Client: Our target is a molybdopterin-binding protein from Bacteroidota, possibly just one domain of it, and the binder is a 69-residue minibinder. Here are the two starting sequences.
Target: MKETTTVLLFSLLFSCALTAQRVPVPTDSIRIFGMIDSIFTVSFEEIARNDKSDLENFKVTNHRGEFKKEYKNVKGVKLLKILEKIKIGVGKPRELSEYYLIFKASDGYAVVFSWNEIFNTEIGQSLYIVTEVDGKNLAENSDRILAISTKDFITGRRHIKNLSSIEVKRI
Starting design: DDDDDDNPQDLSEKEQQEHLARMIRRYQALYEAAGDDAAGRRRVLQRFARRLYETGYQLQYAMVRAALQ

The two are predicted to dock like this:
């Protein structure tokens, strides 16, 4: 590529950045793998066949607690219905305290939950896969598979669009 | 670090523009640092395209892919 063409490329890229918009890559299933007895995958359709909860309106905040957006008329499936299928082979139960789960989106965004946080606190009871917003099924939504943590004080960090995998690891 | 404190999936349009602008400047600098090394410049553009694809800036991805032809 000649230098003149190169200057034009980066100039155009910079000009087009003024209209930048991330395009979501929706997911149809979650792969659950890592230090578990059996790797498995669960589809959004399988998740949606579980009993649904009617959720409070869910406000998404930035790291300073400032309002970003709000989901209204929300229905979801408790994520524990999926996560309870995870079997971790340990010699003693206290070893589970060394385990954590990496939730990763298709775009690479990732967050961590400890085993205890999910299975031994109220936070785990408050994790949902969203199935409906404003009366519309998320099956056709670009944010699918959408996970939220409804008891977080700062909600945006564990508001995950396009969740694609959960990896189980040990310290 | 500074502007990356938030979940990038929830960035506003302005925040996305700033994030993308920083990325373009970083890869432009790497491209220029490759100098007359045509293979090196091509590798920089390949990494840039991969990064644009991974972060979801599909217009800019397509532009860099076209330049690689």
């Amino acid at each position: 590529m000649k230098e003149t063409t190169t200057v034009l490329l980066f100039s155009l890229l910079f000009s087009c950045a003024l209209t930048a918009q991330r395009v979501p890559v929706p997911t149809d299933s979650i792969r659950i793998f890592g230090m578990i007895d059996s790797i498995f995958t669960v589809s959004f359709e399988e998740i949606a066949r579980n009993d649904k909860s009617d959720l409070e309106n869910f406000k998404v905040t930035n790291h300073r607690g400032e309002f970003k957006k709000e989901y209204k008329n929300v229905k979801g499936v408790k994520l524990l219905k999926i996560l309870e299928k995870i079997k971790i082979g340990v010699g003693k139960p206290r070893e589970l305290s060394e385990y954590y789960l990496i939730f990763k989106a298709s775009d690479g965004y990732a967050v961590v939950f400890s085993w205890n946080e999910i299975f031994n606190t109220e936070i785990g009871q408050s994790l949902y896969i969203v199935t409906e917003v404003d009366g519309k099924n998320l099956a056709e939504n670009s944010d699918r598979i959408l996970a939220i943590s409804t008891k977080d004080f700062i909600t945006g960090r564990r508001h995950i669009k396009n969740l694609s995998s959960i990896e189980v690891k040990r310290i | 670090d500074d502007d990356d404190d938030d979940n990038p999936q929830d960035l506003s349009e302005k925040e996305q523009q700033e994030h993308l602008a920083r990325m373009i400047r970083r890869y432009q600098a790497l491209y220029e640092a490759a100098g007359d090394d045509a293979a090196g410049r091509r590798r920089v553009l390949q990494r840039f395209a991969r990064r644009l694809y991974e972060t979801g800036y599909q217009l800019q991805y397509a532009m860099v892919r076209a330049a690689l032809q």
Where does the binder sit?

Consultant: On two neighbouring surfaces. One is the target's first helix, greasy along L9, F10, L12, L13, F14, C16 and A17, with M1, E3 and T6 at its near end and A20 to R22 just beyond. The other is more polar: N62, H63, K68, D107, Y109 and the stretch from G156 to K161. The binder's three helices cover the greasy helix, while its leading loop, roughly D5 to D10, lies on the polar surface. Every structure and binding effect we discuss is a computer prediction, not a laboratory measurement.

Client: Start with A21L, on the binder's helix 1. Is it likely to strengthen binding?

Consultant: Yes, likely; the mutant is predicted to bind better, and the edit joins the working design. A21 only grazes target F14. L21 rests against both F14 and A17. The probable reason is size: a larger apolar side chain covers more of a greasy surface. As this is a single edit, the predicted gain belongs to it.

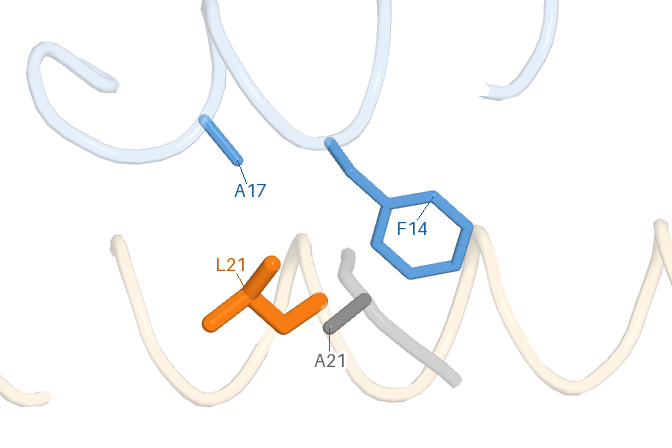
Close-up of A21L, with the old side chain in gray, the new one in orange and target residues F14 and A17 in blue. Throughout, dashed lines are the polar contacts of just the one model drawn; the discussion ignores those that don't recur across predictions.

Client: Next is L45E, on helix 2. With respect to the target, is this mutant predicted to be an improvement on the working design?

Consultant: No, a step backward, so L45 stays. In the working design L45 lies against target M1 and F10, both apolar. The model gives no trustworthy pose for the E45 mutant, so its new contacts can't be read. A plausible reason for the loss is charge: glutamate is a poor replacement for leucine beside greasy neighbours.

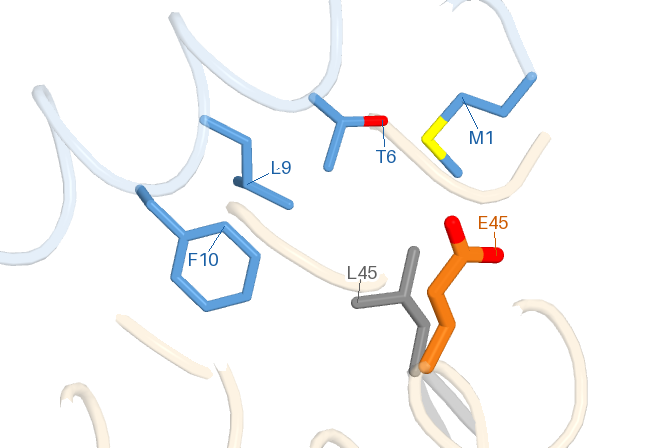
Close-up of L45E, laid onto the earlier design's pose, with target residues M1, T6, L9 and F10.

Client: Now Y31F/F48L, one edit on helix 1 and one on helix 2. True or false: with these, the binder no longer binds the target as well as the working design.

Consultant: False; it is predicted to bind just as well. With no gain, neither edit is kept. Y31 hydrogen-bonds to target T6 and touches T6 and F10; F31 loses the hydrogen bond but keeps both neighbours. F48 touches F10 and L13, and L48 keeps only F10. Perhaps neither loss matters much, or one edit offsets the other. The pair can't tell us which.

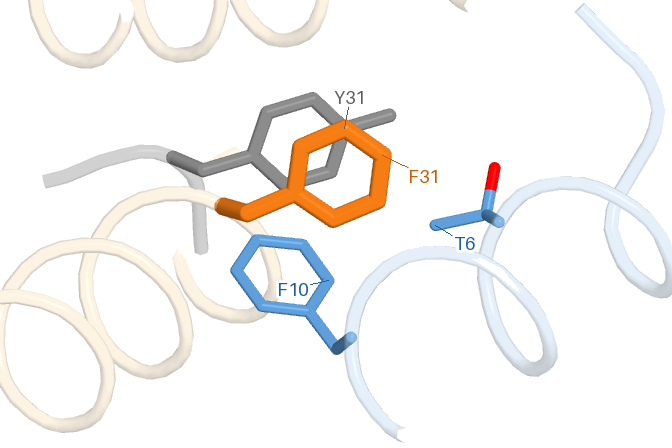
Close-up of Y31F from the Y31F/F48L mutant, with target residues T6 and F10.

Client: Consider F48M/T55S/Q60H, with the first two on helix 2 and the third on helix 3. Is the set likely to strengthen binding?

Consultant: Yes, likely; it is predicted to be better, and all three edits are carried forward. M48 keeps F48's contacts with target F10 and L13. S55 keeps the hydrogen bond that the backbone at 55 makes to target R22. The visible change is at 60: Q60 touches L13, while H60 touches L13 and C16 and its side chain hydrogen-bonds to the backbone of L13. Histidine's mix of ring and polar groups may suit this spot, but the edits came together, so the credit is shared.

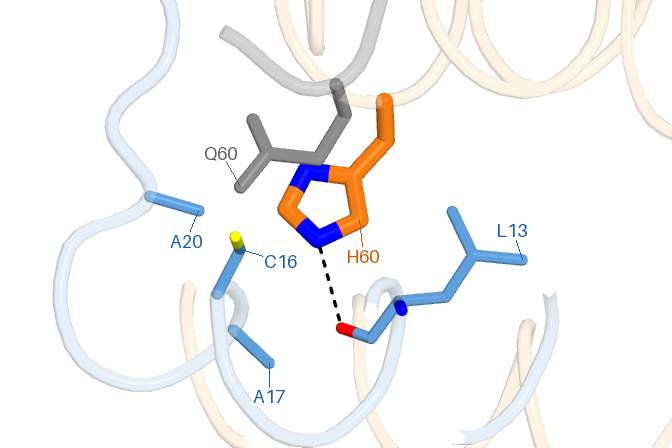
Close-up of Q60H from the F48M/T55S/Q60H mutant, with target residues L13, C16, A17 and A20.

Client: What about D10S/E15I/L45F? D10 is in the leading loop, E15 on helix 1 and L45 on helix 2. Would this mutant be predicted to improve on the working design?

Consultant: No, a large step backward, and all three are dropped. D10 hydrogen-bonds to target H159 and forms a salt bridge with K161. E15 forms another with K68. L45 rests on M1, L9 and F10. The mutant has no reliable pose, so we can't see what replaces these contacts. Removing two acids that face lysines is a likely cost, but the share due to L45F is unknown.

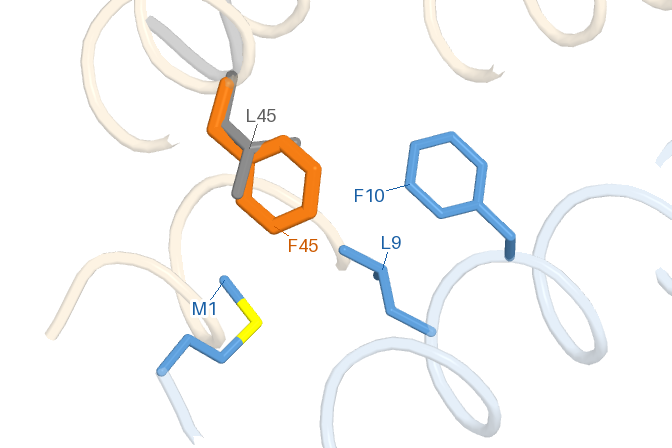
Close-up of L45F from the D10S/E15I/L45F mutant, laid onto the earlier design's pose, with target residues M1, L9 and F10.

Client: Back to helix 1 with Y31T alone. True or false: the binder no longer binds the target as well as the working design.

Consultant: False; it is predicted to bind better, and T31 is kept. The hydrogen bond from Y31 to target T6 goes, yet T31 still touches T6 and F10. Elsewhere, Y27 now reaches F10, and the backbone of A38 hydrogen-bonds to that of M1. Less helpfully, binder D36 comes near target E3, which has the same charge. Perhaps the smaller side chain lets its surroundings settle closer.

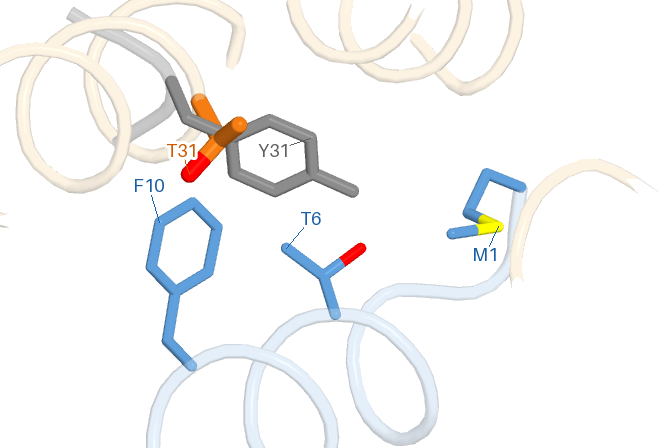
Close-up of Y31T, with target residues M1, T6 and F10.

Client: Now V64S, on helix 3. Is it likely to strengthen binding?

Consultant: No, it probably weakens it, and by a lot. V64 remains. It sits against target L13, whereas S64 keeps no lasting hold on the target. Y27 also loses F10, and T31 loses T6. There are gains, a backbone-to-backbone hydrogen bond from Q58 to target Q21 and a contact from A62 to C16, but they don't make up for it in the prediction. The likely reason is polarity: serine is a weak partner for leucine.

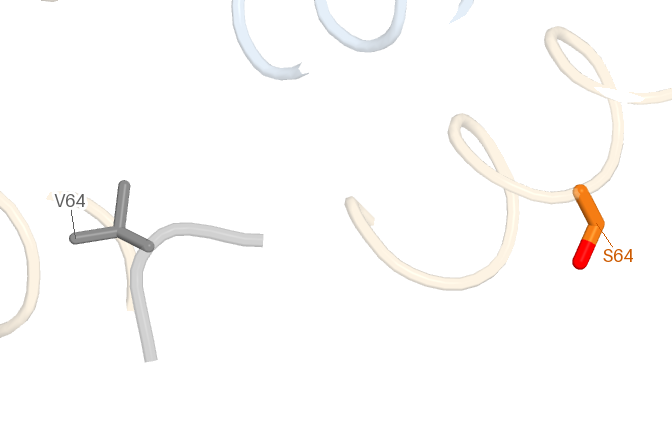
Close-up of V64S, with the old binder laid onto the new pose and no target residue near enough to be drawn.

Client: Take N7Y/I24V/T31S, with N7 in the leading loop and the others on helix 1. Is this mutant predicted to improve on the working design?

Consultant: No, a step backward; N7, I24 and T31 stay. N7 touches target Y109, and its side chain hydrogen-bonds to the backbone of G156 and H159. Y7 holds none of that. V24 keeps I24's contacts with F10, L13 and F14, while S31 keeps F10 but loses T6. Nearby, D6 loses its hydrogen bonds to H63, and D10 loses its own to H159. New contacts, including a salt bridge from D4 to target R64, don't rescue it. The loop losses are the likeliest cause, though three edits moved at once.

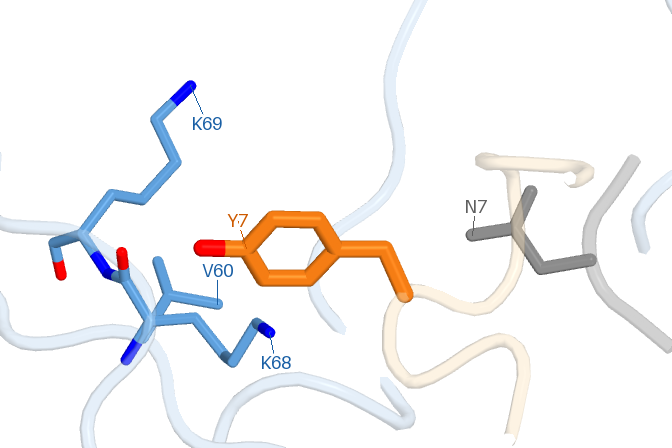
Close-up of N7Y from the N7Y/I24V/T31S mutant, with the old binder laid onto the new pose and target residues V60, K68 and K69.

Client: Next, D10S/Y27R/R42S: the leading loop, helix 1 and helix 2. True or false: the binder no longer binds the target as well as the working design.

Consultant: True, it is predicted to bind less well, so none of the three is kept. D10 hydrogen-bonds to target H159; S10 merely brushes V60, K68 and H159. R27 still touches F10, as Y27 does. S42 even gains a hydrogen bond to the backbone of M1, where R42 only skims that residue. The weakened contact at 10 may be what costs it, but the edits aren't separated.

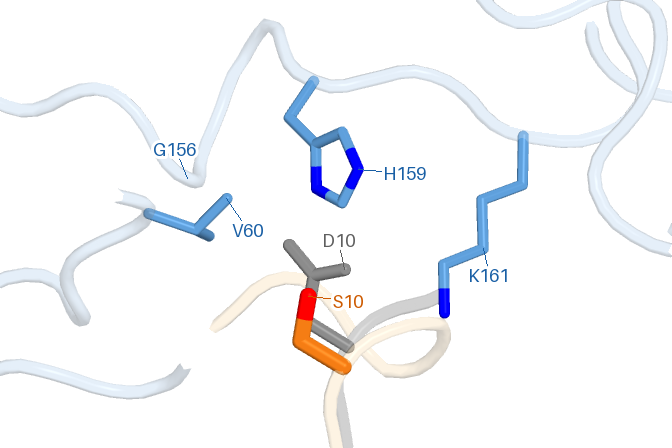
Close-up of D10S from the D10S/Y27R/R42S mutant, with target residues V60, G156, H159 and K161.

Client: On helix 3, M63L. Is it likely to strengthen binding?

Consultant: No, probably neutral, so M63 stays. M63 rests on target L12, L13 and C16. L63 keeps the two leucines and loses C16, while L68 picks up a contact with M1. Exchanging one apolar side chain for another of similar size probably leaves this greasy patch about as well covered.

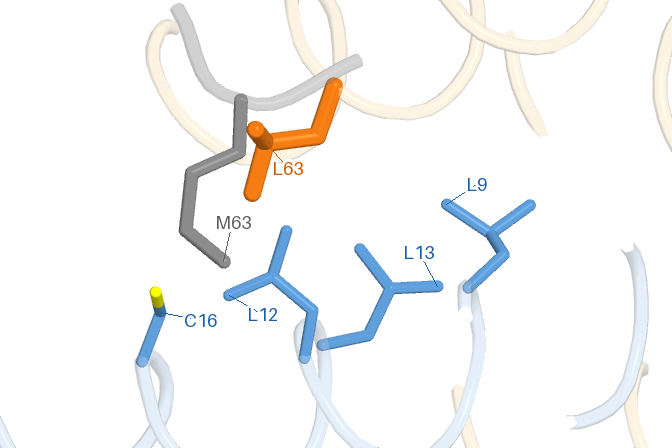
Close-up of M63L, with target residues L9, L12, L13 and C16.

Client: Now D10L/Q17R, in the leading loop and on helix 1. Is this mutant predicted to improve on the working design?

Consultant: Yes, an improvement, and both edits are carried forward. L10 gives up the hydrogen bond from D10 to target H159 but lies against V60, G156 and H159. R17 loses Q17's hydrogen bond to the backbone of L18 and keeps its contact with that residue. H60 also reaches A17, while Q58 lets go of V23. The broader apolar contact at 10 is the likeliest source of the gain, but R17 came with it, so that isn't proven.

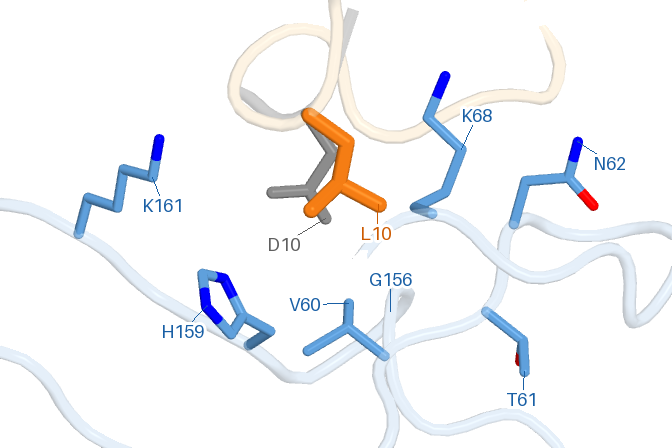
Close-up of D10L from the D10L/Q17R mutant, with target residues V60, T61, N62, K68, G156, H159 and K161.

Client: P8Q, in the same loop. True or false: with it, the binder no longer binds the target as well as the working design.

Consultant: True, it is predicted to bind far less well, and P8 stays. P8 sits against target R22 and Y109. No dependable pose comes out for Q8, so its contacts are unknown. One inference is that glutamine, more flexible and more polar than proline, holds this part of the loop less firmly.

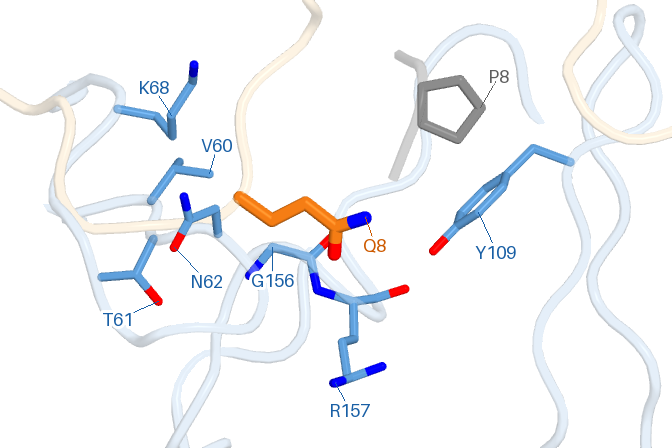
Close-up of P8Q, laid onto the earlier design's pose, with target residues V60, T61, N62, K68, Y109, G156 and R157.

Client: L20A, on helix 1. Is it likely to strengthen binding?

Consultant: No, it probably weakens it, so L20 is retained. L20 rests on target A17; the binder's new A20 only skims the target's own A20. Y57 gains contacts with target A20 and Q21. H60 drops A17 and shifts its hydrogen bond from the backbone of L13 to that of C16. The simplest reading is lost size: alanine covers too little.

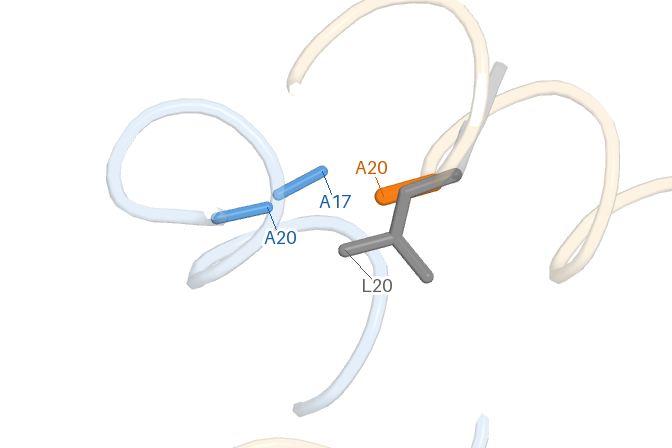
Close-up of L20A, with target residues A17 and A20.

Client: Q9Y/H60I, pairing the leading loop with helix 3. Is this mutant predicted to improve on the working design?

Consultant: No, a large step backward; Q9 and H60 both stay. Q9 is busy: it touches target D107, Y109 and K161, its side chain hydrogen-bonds to D107 and to the backbone of K161, and its own backbone hydrogen-bonds to K161. H60 hydrogen-bonds to the backbone of L13 and touches L13, C16 and A17. The mutant's pose can't be trusted. Tyrosine and isoleucine probably can't replace all that polar bonding, but the blame can't be divided.

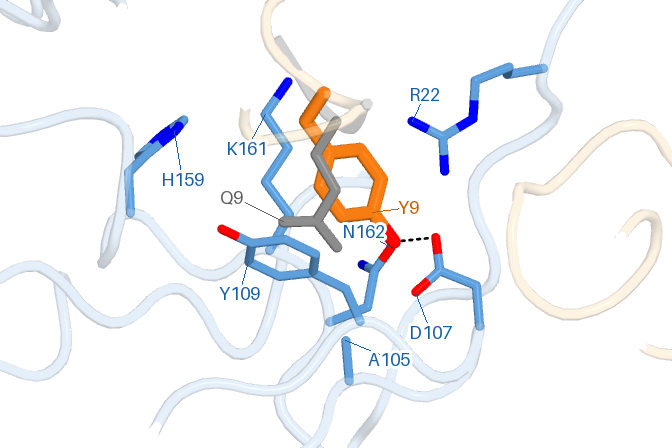
Close-up of Q9Y from the Q9Y/H60I mutant, with target residues R22, A105, D107, Y109, H159, K161 and N162.

Client: E54R, on helix 2. True or false: the binder no longer binds the target as well as the working design.

Consultant: False; it is predicted to bind just as well, and E54 stays for want of a gain. Neither E54 nor R54 holds on to the target. A salt bridge does appear between binder D3 and target R64, with no visible benefit. Reversing the charge probably matters little at a position outside the contact surface.

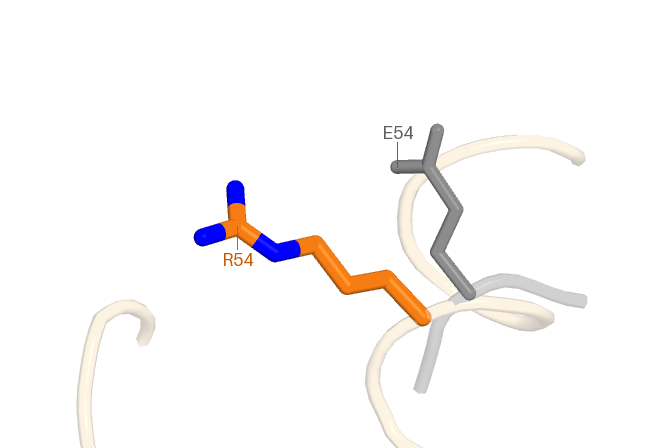
Close-up of E54R, with no target residue near enough to be drawn.

Client: D36G, in the loop after helix 1. Is it likely to strengthen binding?

Consultant: No, probably neutral, so D36 remains. D36 lies near target E3, and like charges repel. G36 removes that charge and only skims E3, but H60 loses its contact with A17. The repulsion is probably weak, or its relief is offset by that loss.

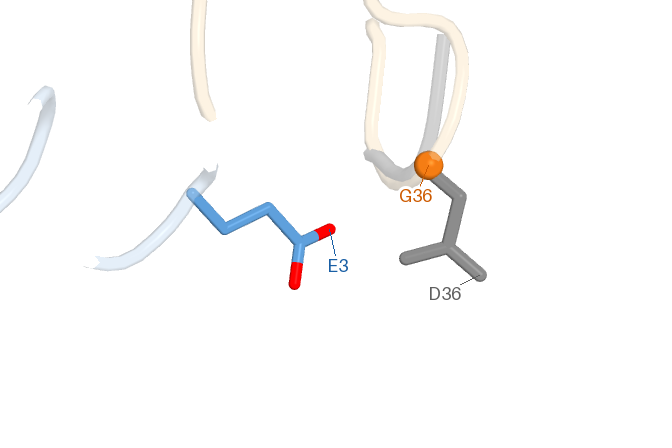
Close-up of D36G, with target residue E3.

Client: I24V/S55Y, on helices 1 and 2. Is this mutant predicted to improve on the working design?

Consultant: No, a large step backward, and neither edit is kept. The contacts don't explain it. V24 touches target F10, L13 and F14 just as I24 does, and the backbone at 55 still hydrogen-bonds to R22 with tyrosine in place. Tyrosine is much bulkier than serine, so crowding is possible, but nothing listed confirms it.

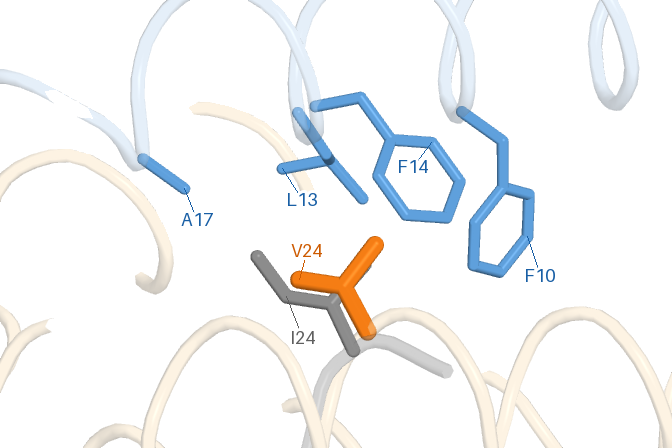
Close-up of I24V from the I24V/S55Y mutant, with target residues F10, L13, F14 and A17.

Client: R65M, on helix 3. True or false: with it, the binder no longer binds the target as well as the working design.

Consultant: True, it is predicted to bind far less well, so R65 stays. Neither R65 nor M65 has a lasting contact with the target, yet the whole pose shifts. L21 loses F14 and A17, and L20 trades A17 for C16. R17 also gains C16, and D2 gains target R64. The lost contacts at L21 fit the weaker prediction, but why an edit at 65 moves the binder is unclear.

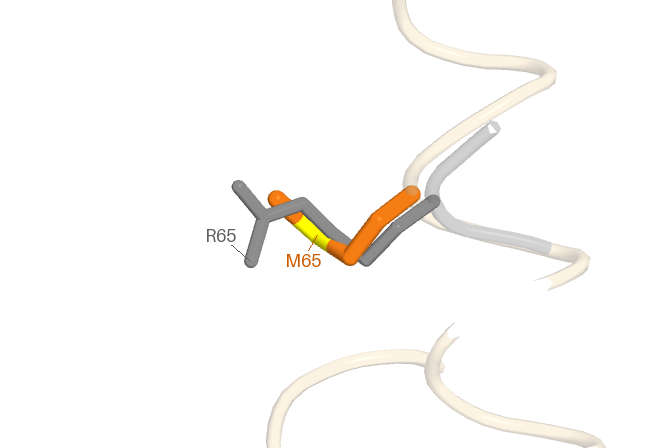
Close-up of R65M, with no target residue near enough to be drawn.

Client: N7D/M63I, in the leading loop and on helix 3. Is it likely to strengthen binding?

Consultant: No, it probably weakens it, and severely; N7 and M63 stay. D7 forms a salt bridge with target R157 but gives up Y109 and the hydrogen bonds to the backbone of G156 and H159. D5 also loses H63. I63 keeps M63's contacts with L12, L13 and C16. The loss at 7 looks the more likely cause, since one salt bridge replaces several contacts, though the pair leaves room for doubt.

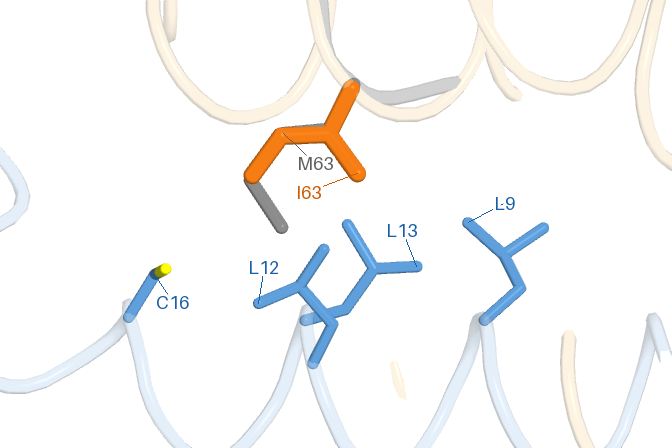
Close-up of M63I from the N7D/M63I mutant, with the old binder laid onto the new pose and target residues L9, L12, L13 and C16.

Client: So which design is best overall?

Consultant: The working design as it stands after D10L/Q17R. It differs from the start by D10L, Q17R, A21L, Y31T, F48M, T55S and Q60H, is predicted to bind far better than the start, and has a confidently modelled interface.
Final design: DDDDDDNPQLLSEKEQREHLLRMIRRYQALTEAAGDDAAGRRRVLQRMARRLYESGYQLHYAMVRAALQ

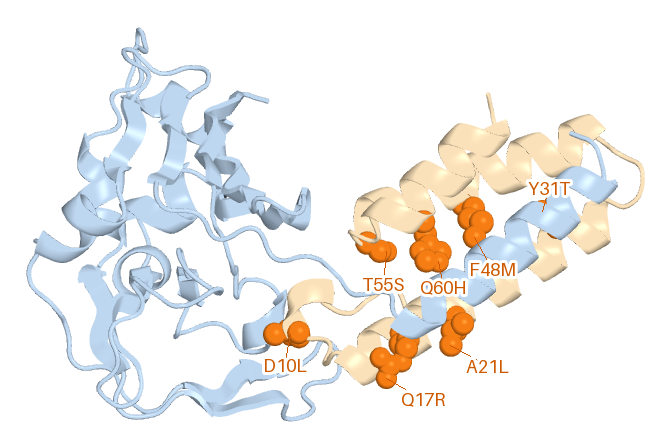
The whole final complex, with the target in pale blue, the binder in pale orange and the side chains that differ from the start as orange spheres.

Client: What does this target want from a binder?

Consultant: Along its first helix, the predictions favor apolar side chains that fill space. Leucine at 20 and 21 does better than alanine, and valine at 64 far better than serine. Position 45 should stay leucine: glutamate does worse, and phenylalanine appears only in a losing set. Position 63 accepts methionine or leucine; isoleucine is in doubt. At 31, threonine beats tyrosine, so bigger isn't always better. Histidine at 60 looks useful, adding a hydrogen bond to apolar contact, though it was never tested alone.

On the polar surface, the predictions favor keeping the loop's exact chemistry: N7 and Q9 for their hydrogen bonds, P8 for its contacts with R22 and Y109. Changes at 7 and 9 lost every time, but always in company; P8Q lost alone. D6, bonded to H63, and E15, paired with K68, look worth keeping too. Position 10 seems to prefer leucine, with serine only in losing sets.

Avoid charge or small polar groups against the greasy helix, and avoid trading several loop contacts for one salt bridge. Treat R65 with care even though it doesn't touch the target. Positions 36 and 54 look tolerant, at least to the single changes tried.